Engineer: The target is a DNA/RNA non-specific endonuclease from Paeniclostridium.

Target sequence: MFKREKLIFNNKHFQKRVESKIREITCILEKDKLVYKYDTTTKIIVPEDIYKVIEENDTVYIVSLNKTILLIIPNSAFKDISQKNEFVKKIREFNS

Starting minibinder: DDDKIQFKLKFIKITVTSGGGDDDVDDIILKMIKGAARILKILLGDDDDDDDDDDLDDILDRLLKAADNGEMFFFAAPS

Predicted complex (target, then binder):
């Protein structure tokens, strides 16, 4: 019974309880920055922060230049595929 | 061309606690975390072709800390 769960058993940090709270944020994509507001915090992502945008497994990943993940947005979080495609297109245009 | 695009999305804040090793993470959240770990493993490029569990543990821990610090956000579909 341990063979299938070998990754999970060897990853002790993932065995910790993960709590999630659903909150609404406002994401504002401007021509030269992505702004999101969360509670009293405003975070700004500028083009210089973004390495690439990856679309895999029905999910959009925004990767930073220091090789971390800035945002993970499942396709289901968008209103429809058209909104997702527009979002991805605008993000990729940051460095045009 | 100066117009902005505004989205209102639901976001899931992930908090890592010292609770008793529970793996009951939502399947969508787990899928997103595993996908992010795989992408980071490829982007970081191992010195050797070493893709054993130690590297994955470090990547997953890094993702959870970033999410807890608000540097990485997971979005759920609107209800």
């Amino acid at each position: 019974m341990f063979k299938r769960e070998k990754l999970i058993f060897n990853n002790k940090h993932f065995q910790k309880r993960v709590e999630s709270k659903i909150r609404e944020i406002t994401c504002i994509l401007e021509k030269d920055k992505l702004v999101y507001k969360y509670d009293t915090t405003t975070k700004i992502i500028v083009p210089e922060d973004i390495y690439k945008v990856i679309e895999e497994n029905d999910t959009v990943y925004i990767v930073s230049l220091n090789k971390t993940i800035l945002l993970i947005i499942p396709n289901s979080a968008f209103k429809d595929i058209s909104q997702k495609n527009e979002f991805v297109k605008k993000i990729r245009e940051f460095n045009s | 061309d100066d117009d902005k695009i505004q989205f209102k999305l639901k976001f899931i804040k992930i908090t890592v606690t010292s609770g008793g090793g529970d793996d009951d993470v939502d399947d969508i959240i787990l899928k997103m975390i595993k996908g992010a770990a795989r992408i980071l493993k490829i982007l970081l490029g191992d010195d050797d072709d070493d893709d054993d569990d130690d590297d994955l543990d470090d990547i997953l821990d890094r993702l959870l800390k970033a999410a807890d610090n608000g540097e990485m956000f997971f979005f759920a579909a609107p209800s």

Analyst: All structures and changes in binding here are predictions, not measurements.

Engineer: What does the first trial, F73H in the binder's second strand, do?

Analyst: Phe73 has no reliable contacts, since the starting design cannot be placed with confidence. The modelled interface improves, making this the reference. His73 hydrogen-bonds to target Tyr36, rests against Lys43 and pairs its backbone with Leu70 and Ile72. Its polar ring may help fix the strand's position.

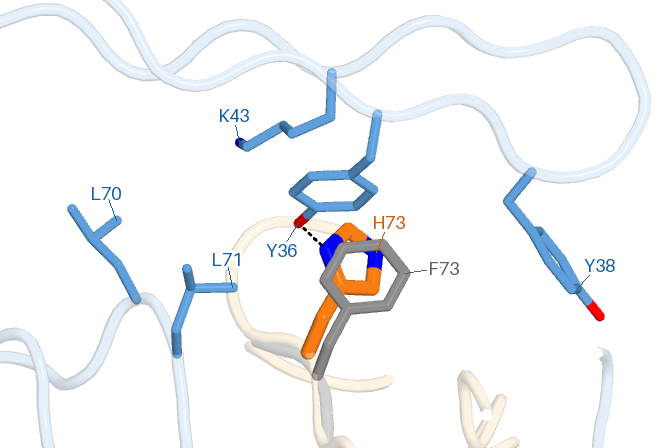
F73H beside target Tyr36 and Lys43, with the old side chain gray, the new one orange and target residues blue. Dashes in these pictures mark polar contacts in a single prediction; a bond that most other predictions lack is treated as absent in the text.

Engineer: What about T15E, T17K, G19S and D68E together?

Analyst: Binder Thr15 and Thr17 pair with the backbone of target Glu19 and Arg17; the other two have no stable contact. The modelled interface improves greatly, and all four mutations join the reference.

Both pairings persist. Glu15 adds target Lys21, Lys17 lies along target Lys16 to Glu19, and Glu68 forms a salt bridge with target Arg17 while touching Phe14 and Val18. Ser19 stays unengaged. Longer side chains plausibly help, but no single mutation can be credited.

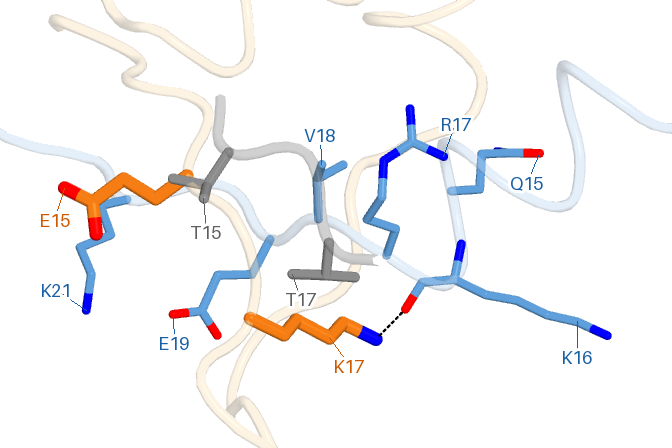
T17K and T15E near target Lys16, Arg17, Glu19 and Lys21, with the old binder overlaid on the new pose.

Engineer: And V16K, in the first strand?

Analyst: Val16 only grazes target Arg17 and Val18. With lysine the modelled interface improves, so the reference takes it. Lys16 itself makes little contact, but binder Glu15 gains a salt bridge to target Lys21, and binder Phe11 reaches target Arg23. The benefit may be indirect.

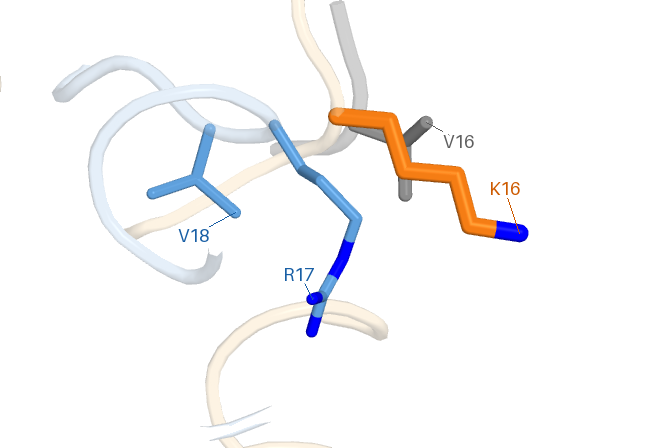
V16K beside target Arg17 and Val18.

Engineer: How does I14P fare in that strand?

Analyst: Ile14 sits against target Val18 and Ser20. The modelled interface deteriorates sharply. Pro14 holds no lasting contact, and the binder shifts. Proline lacks an amide hydrogen and restricts the backbone, which probably distorts the pairing strand.

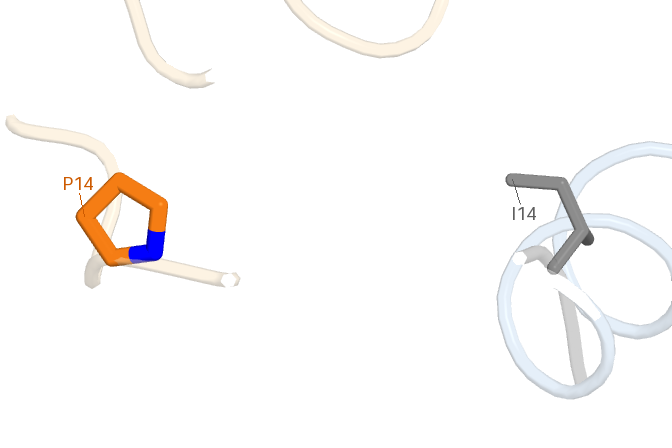
I14P, with the old binder overlaid on the new pose.

Engineer: What happens with F7I?

Analyst: Phe7, early in the first strand, pairs with target Cys27 and touches Leu29, Gln83 and Phe87. This trial makes the modelled interface deteriorate. Ile7 keeps the pairing but trades target Leu29 for Phe78. A flat ring may fill this largely hydrophobic site better than a branched chain.

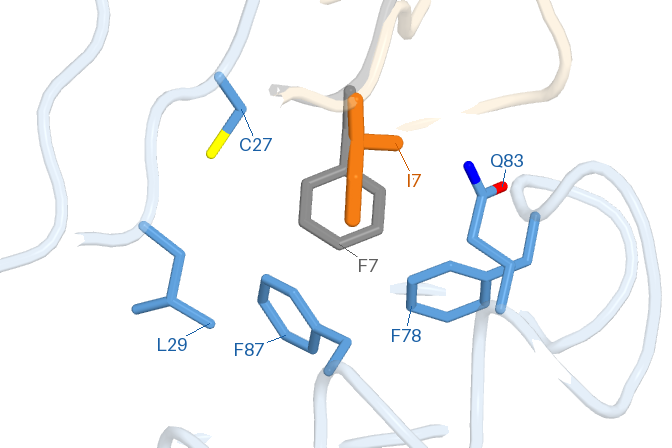
F7I among target Cys27, Leu29, Phe78, Gln83 and Phe87.

Engineer: Suppose K4N, L9F, F11P and I12Q come together.

Analyst: Binder Lys4 touches target Ile28 and Glu30, and binder Ile12 touches target Ile22. Leu9 and Phe11 pair with target Ile25 and Arg23, with the ring also reaching target Tyr36 and Tyr38. The modelled interface deteriorates badly, and the pose moves.

Phe9 gains hydrophobic contacts, but Asn4 and Gln12 disengage and Pro11 loses the backbone pairing. An interrupted strand is a likely cause, though the mutations are not separated.

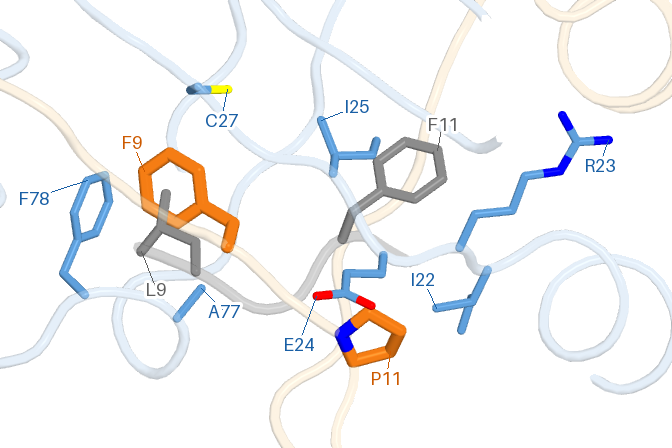
L9F and F11P near target Arg23, Ile25, Cys27 and Phe78.

Engineer: And the combination of E15D, M72L, F74I and A77P?

Analyst: Glu15 bridges to target Lys21, Met72 and Phe74 both touch target Ile72, and binder Ala77 skims target Ser76. There is a large deterioration in the modelled interface. Leu72 and Ile74 retain their partner and Pro77 presses on target Ser76, while Asp15 loses the salt bridge. Aspartate's shorter reach may contribute, but its share is unknown.

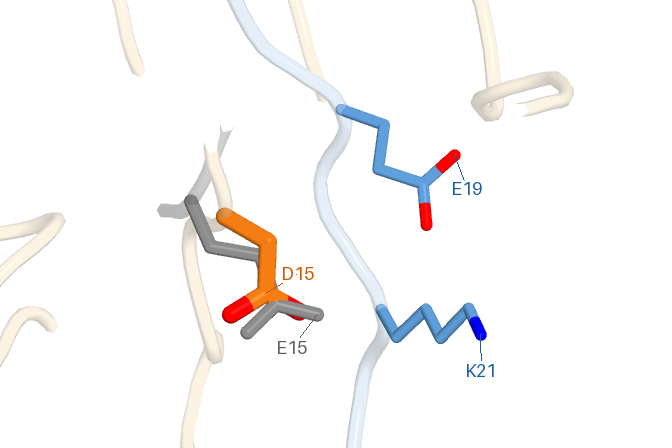
E15D beside target Glu19 and Lys21.

Engineer: What does K13I do?

Analyst: Lys13, in the first strand, pairs with the backbone of target Lys21. The modelled interface deteriorates steeply, although Ile13 keeps that bond and adds target Arg23 and Tyr38. Its neighbours Phe11 and Ile12 lose target Arg23 and Ile22 respectively, so the branched side chain may disturb their fit.

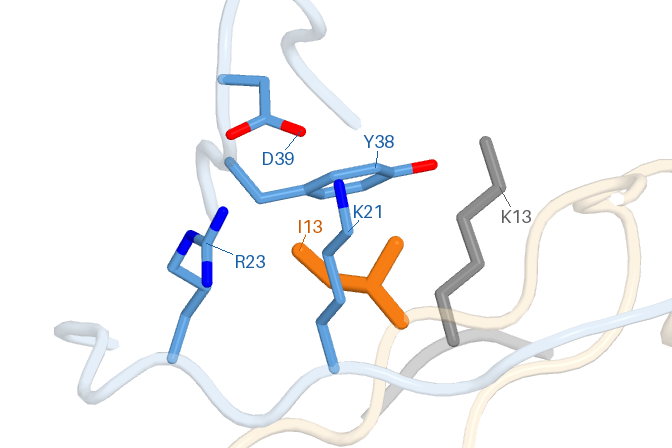
K13I near target Lys21, Arg23, Tyr38 and Asp39.

Engineer: How about I59L, in the second helix?

Analyst: Ile59 has no consistent contact with the target. The modelled interface deteriorates. Leu59 has none either, so direct contacts do not explain the result.

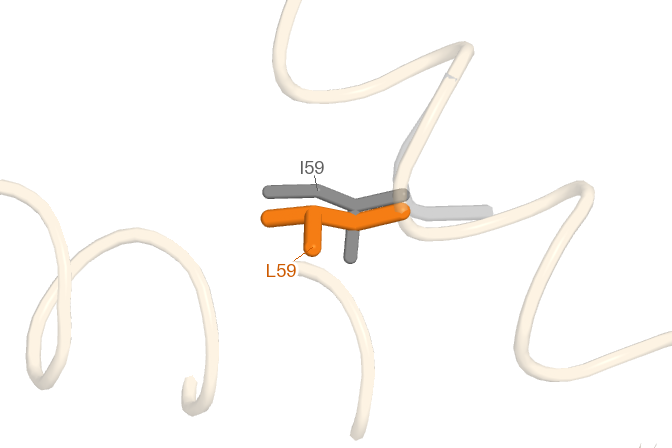
I59L in the binder.

Engineer: And L64I, in the same helix?

Analyst: Leu64 leans on target Phe14. With isoleucine, the modelled interface deteriorates. That contact survives, but branching next to the backbone may suit the helix less well.

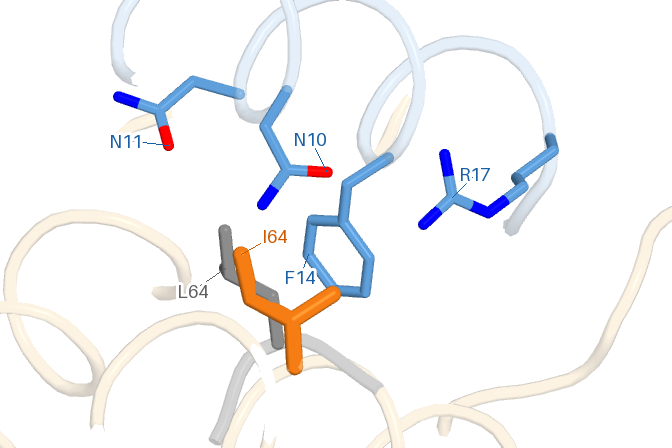
L64I near target Asn10, Asn11, Phe14 and Arg17.

Engineer: What comes of F11T, E15D, G35Q and I39V?

Analyst: Phe11 touches target Tyr36 and Tyr38, and Glu15 bridges to target Lys21. In the first helix, Gly35 brushes target Tyr61, while Ile39 meets target Ile54, Glu56 and Tyr61. The modelled interface deteriorates under this combination.

Gln35 reaches target Asn57, but Thr11 loses both tyrosines, Asp15 the salt bridge and Val39 target Glu56. Any of those shortened side chains could be responsible.

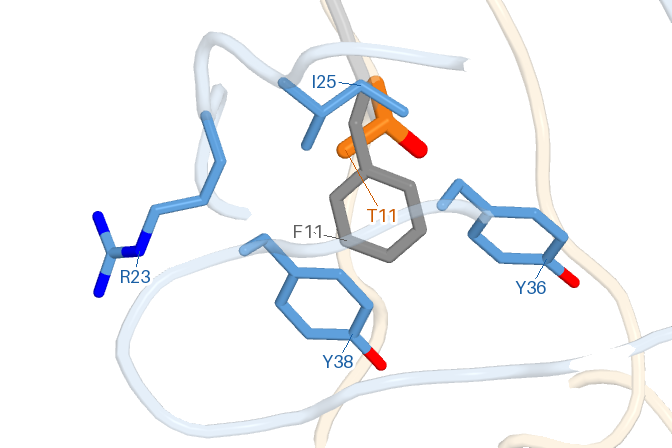
F11T beside target Arg23, Ile25, Tyr36 and Tyr38.

Engineer: What about F11S alone?

Analyst: Phe11 lies against target Arg23, Ile25, Tyr36 and Tyr38. Here the modelled interface deteriorates severely. Ser11 keeps the backbone pairing but no longer packs against target Arg23 or Tyr36. Proline, threonine and serine all cover less of this patch, suggesting that it favors a large ring.

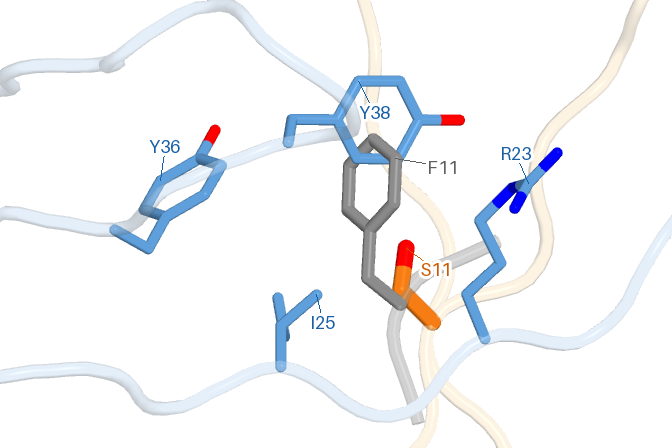
F11S among target Arg23, Ile25, Tyr36 and Tyr38.

Engineer: And E15Q?

Analyst: Glu15 bridges to target Lys21 but also sits near the like-charged target Glu19. The modelled interface deteriorates greatly. Gln15 still pairs with target Glu19 and now rests on it, but loses Lys21. The attraction apparently outweighs the repulsion. Since aspartate also loses the bridge, both charge and length seem to matter.

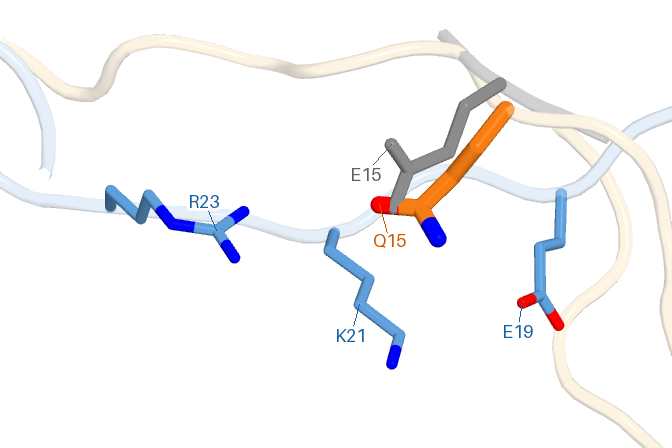
E15Q near target Glu19, Lys21 and Arg23.

Engineer: How does F75L turn out, in the second strand?

Analyst: Phe75 nestles among target Ile25, Cys27, Tyr36, Leu71 and Ile73, and pairs with Ile72. A sharp deterioration of the modelled interface follows. Leu75 keeps the pairing but loses target Ile25, Cys27 and Tyr36, probably because it is too small to span the pocket.

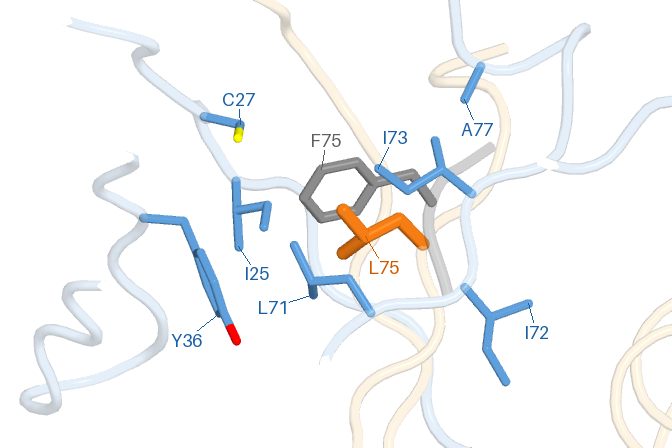
F75L among target Ile25, Cys27, Tyr36, Leu71 and Ile73.

Engineer: And next door, A76I?

Analyst: Binder Ala76 makes only glancing contact with target Ala77. The modelled interface deteriorates heavily. Ile76 reaches target Ile22 while binder Ile12 loses it, which could reflect crowding. That loss recurs in unrelated trials, however, so the explanation is tentative.

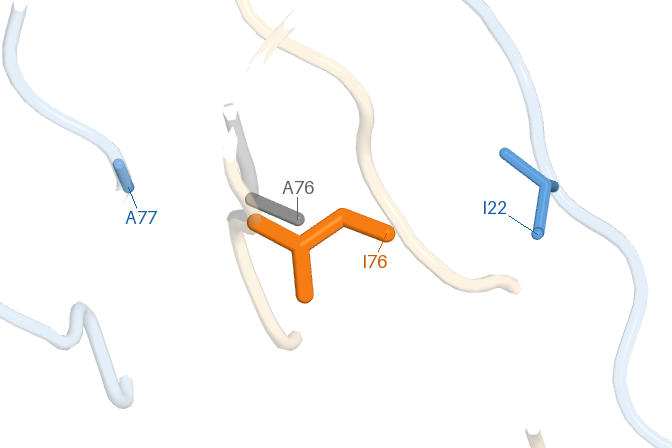
A76I beside target Ile22 and Ala77.

Engineer: What does A67Y do in the second helix?

Analyst: Ala67 lightly brushes target Phe14. With tyrosine, the modelled interface deteriorates by a wide margin. Tyr67 finds no stable partner on the target. Its bulk may be hard to accommodate, but the contacts give no clear cause.

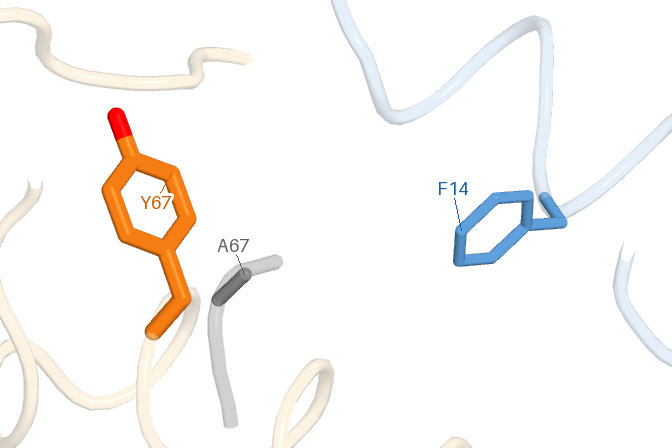
A67Y near target Phe14.

Engineer: And A77L?

Analyst: Binder Ala77, in the loop after the second strand, just skims target Ser76 and Ala77. The modelled interface deteriorates strongly. Leu77 presses on target Ser76, as proline did, while binder Ser79 again loses its hydrogen bond to target Glu24. Extra bulk may displace the binder's tail.

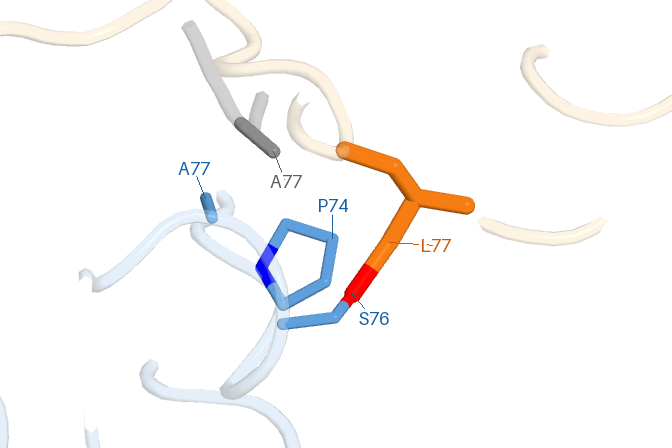
A77L near target Pro74, Ser76 and Ala77.

Engineer: Which design is best overall?

Analyst: The reference carrying F73H, T15E, T17K, G19S, D68E and V16K. Its modelled interface is confident and greatly improved over the start.

Final sequence: DDDKIQFKLKFIKIEKKSSGGDDDVDDIILKMIKGAARILKILLGDDDDDDDDDDLDDILDRLLKAAENGEMHFFAAPS

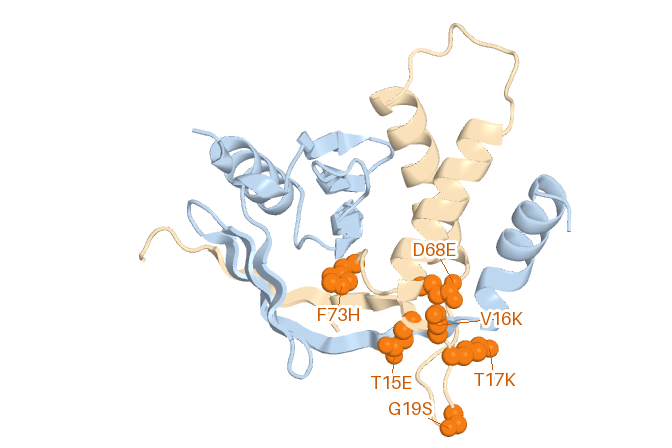
The whole final complex, with the target pale blue, the binder pale orange and side chains that differ from the start as orange spheres.

Engineer: So what does this target want from a binder?

Analyst: The predictions favor two paired strands, one running along target Arg17 to Leu29 and the other beside target Leu70 and Ile72. On these, they favor aromatic rings at binder positions 7, 11 and 75 to cover largely hydrophobic patches, and histidine at 73 to hydrogen-bond with target Tyr36.

Glutamate at binder position 15 offers the charge and reach for target Lys21. Binder Lys17 and Glu68 engage the region around target Arg17, though their effects are not isolated, and binder Lys16 seems to help indirectly. Leucine is preferred over isoleucine at binder positions 59 and 64.

In the binder, the predictions argue against proline in the first strand, smaller replacements for those three rings, isoleucine at 13, and bulky substitutes for Ala67, Ala76 or Ala77, even where they add a contact.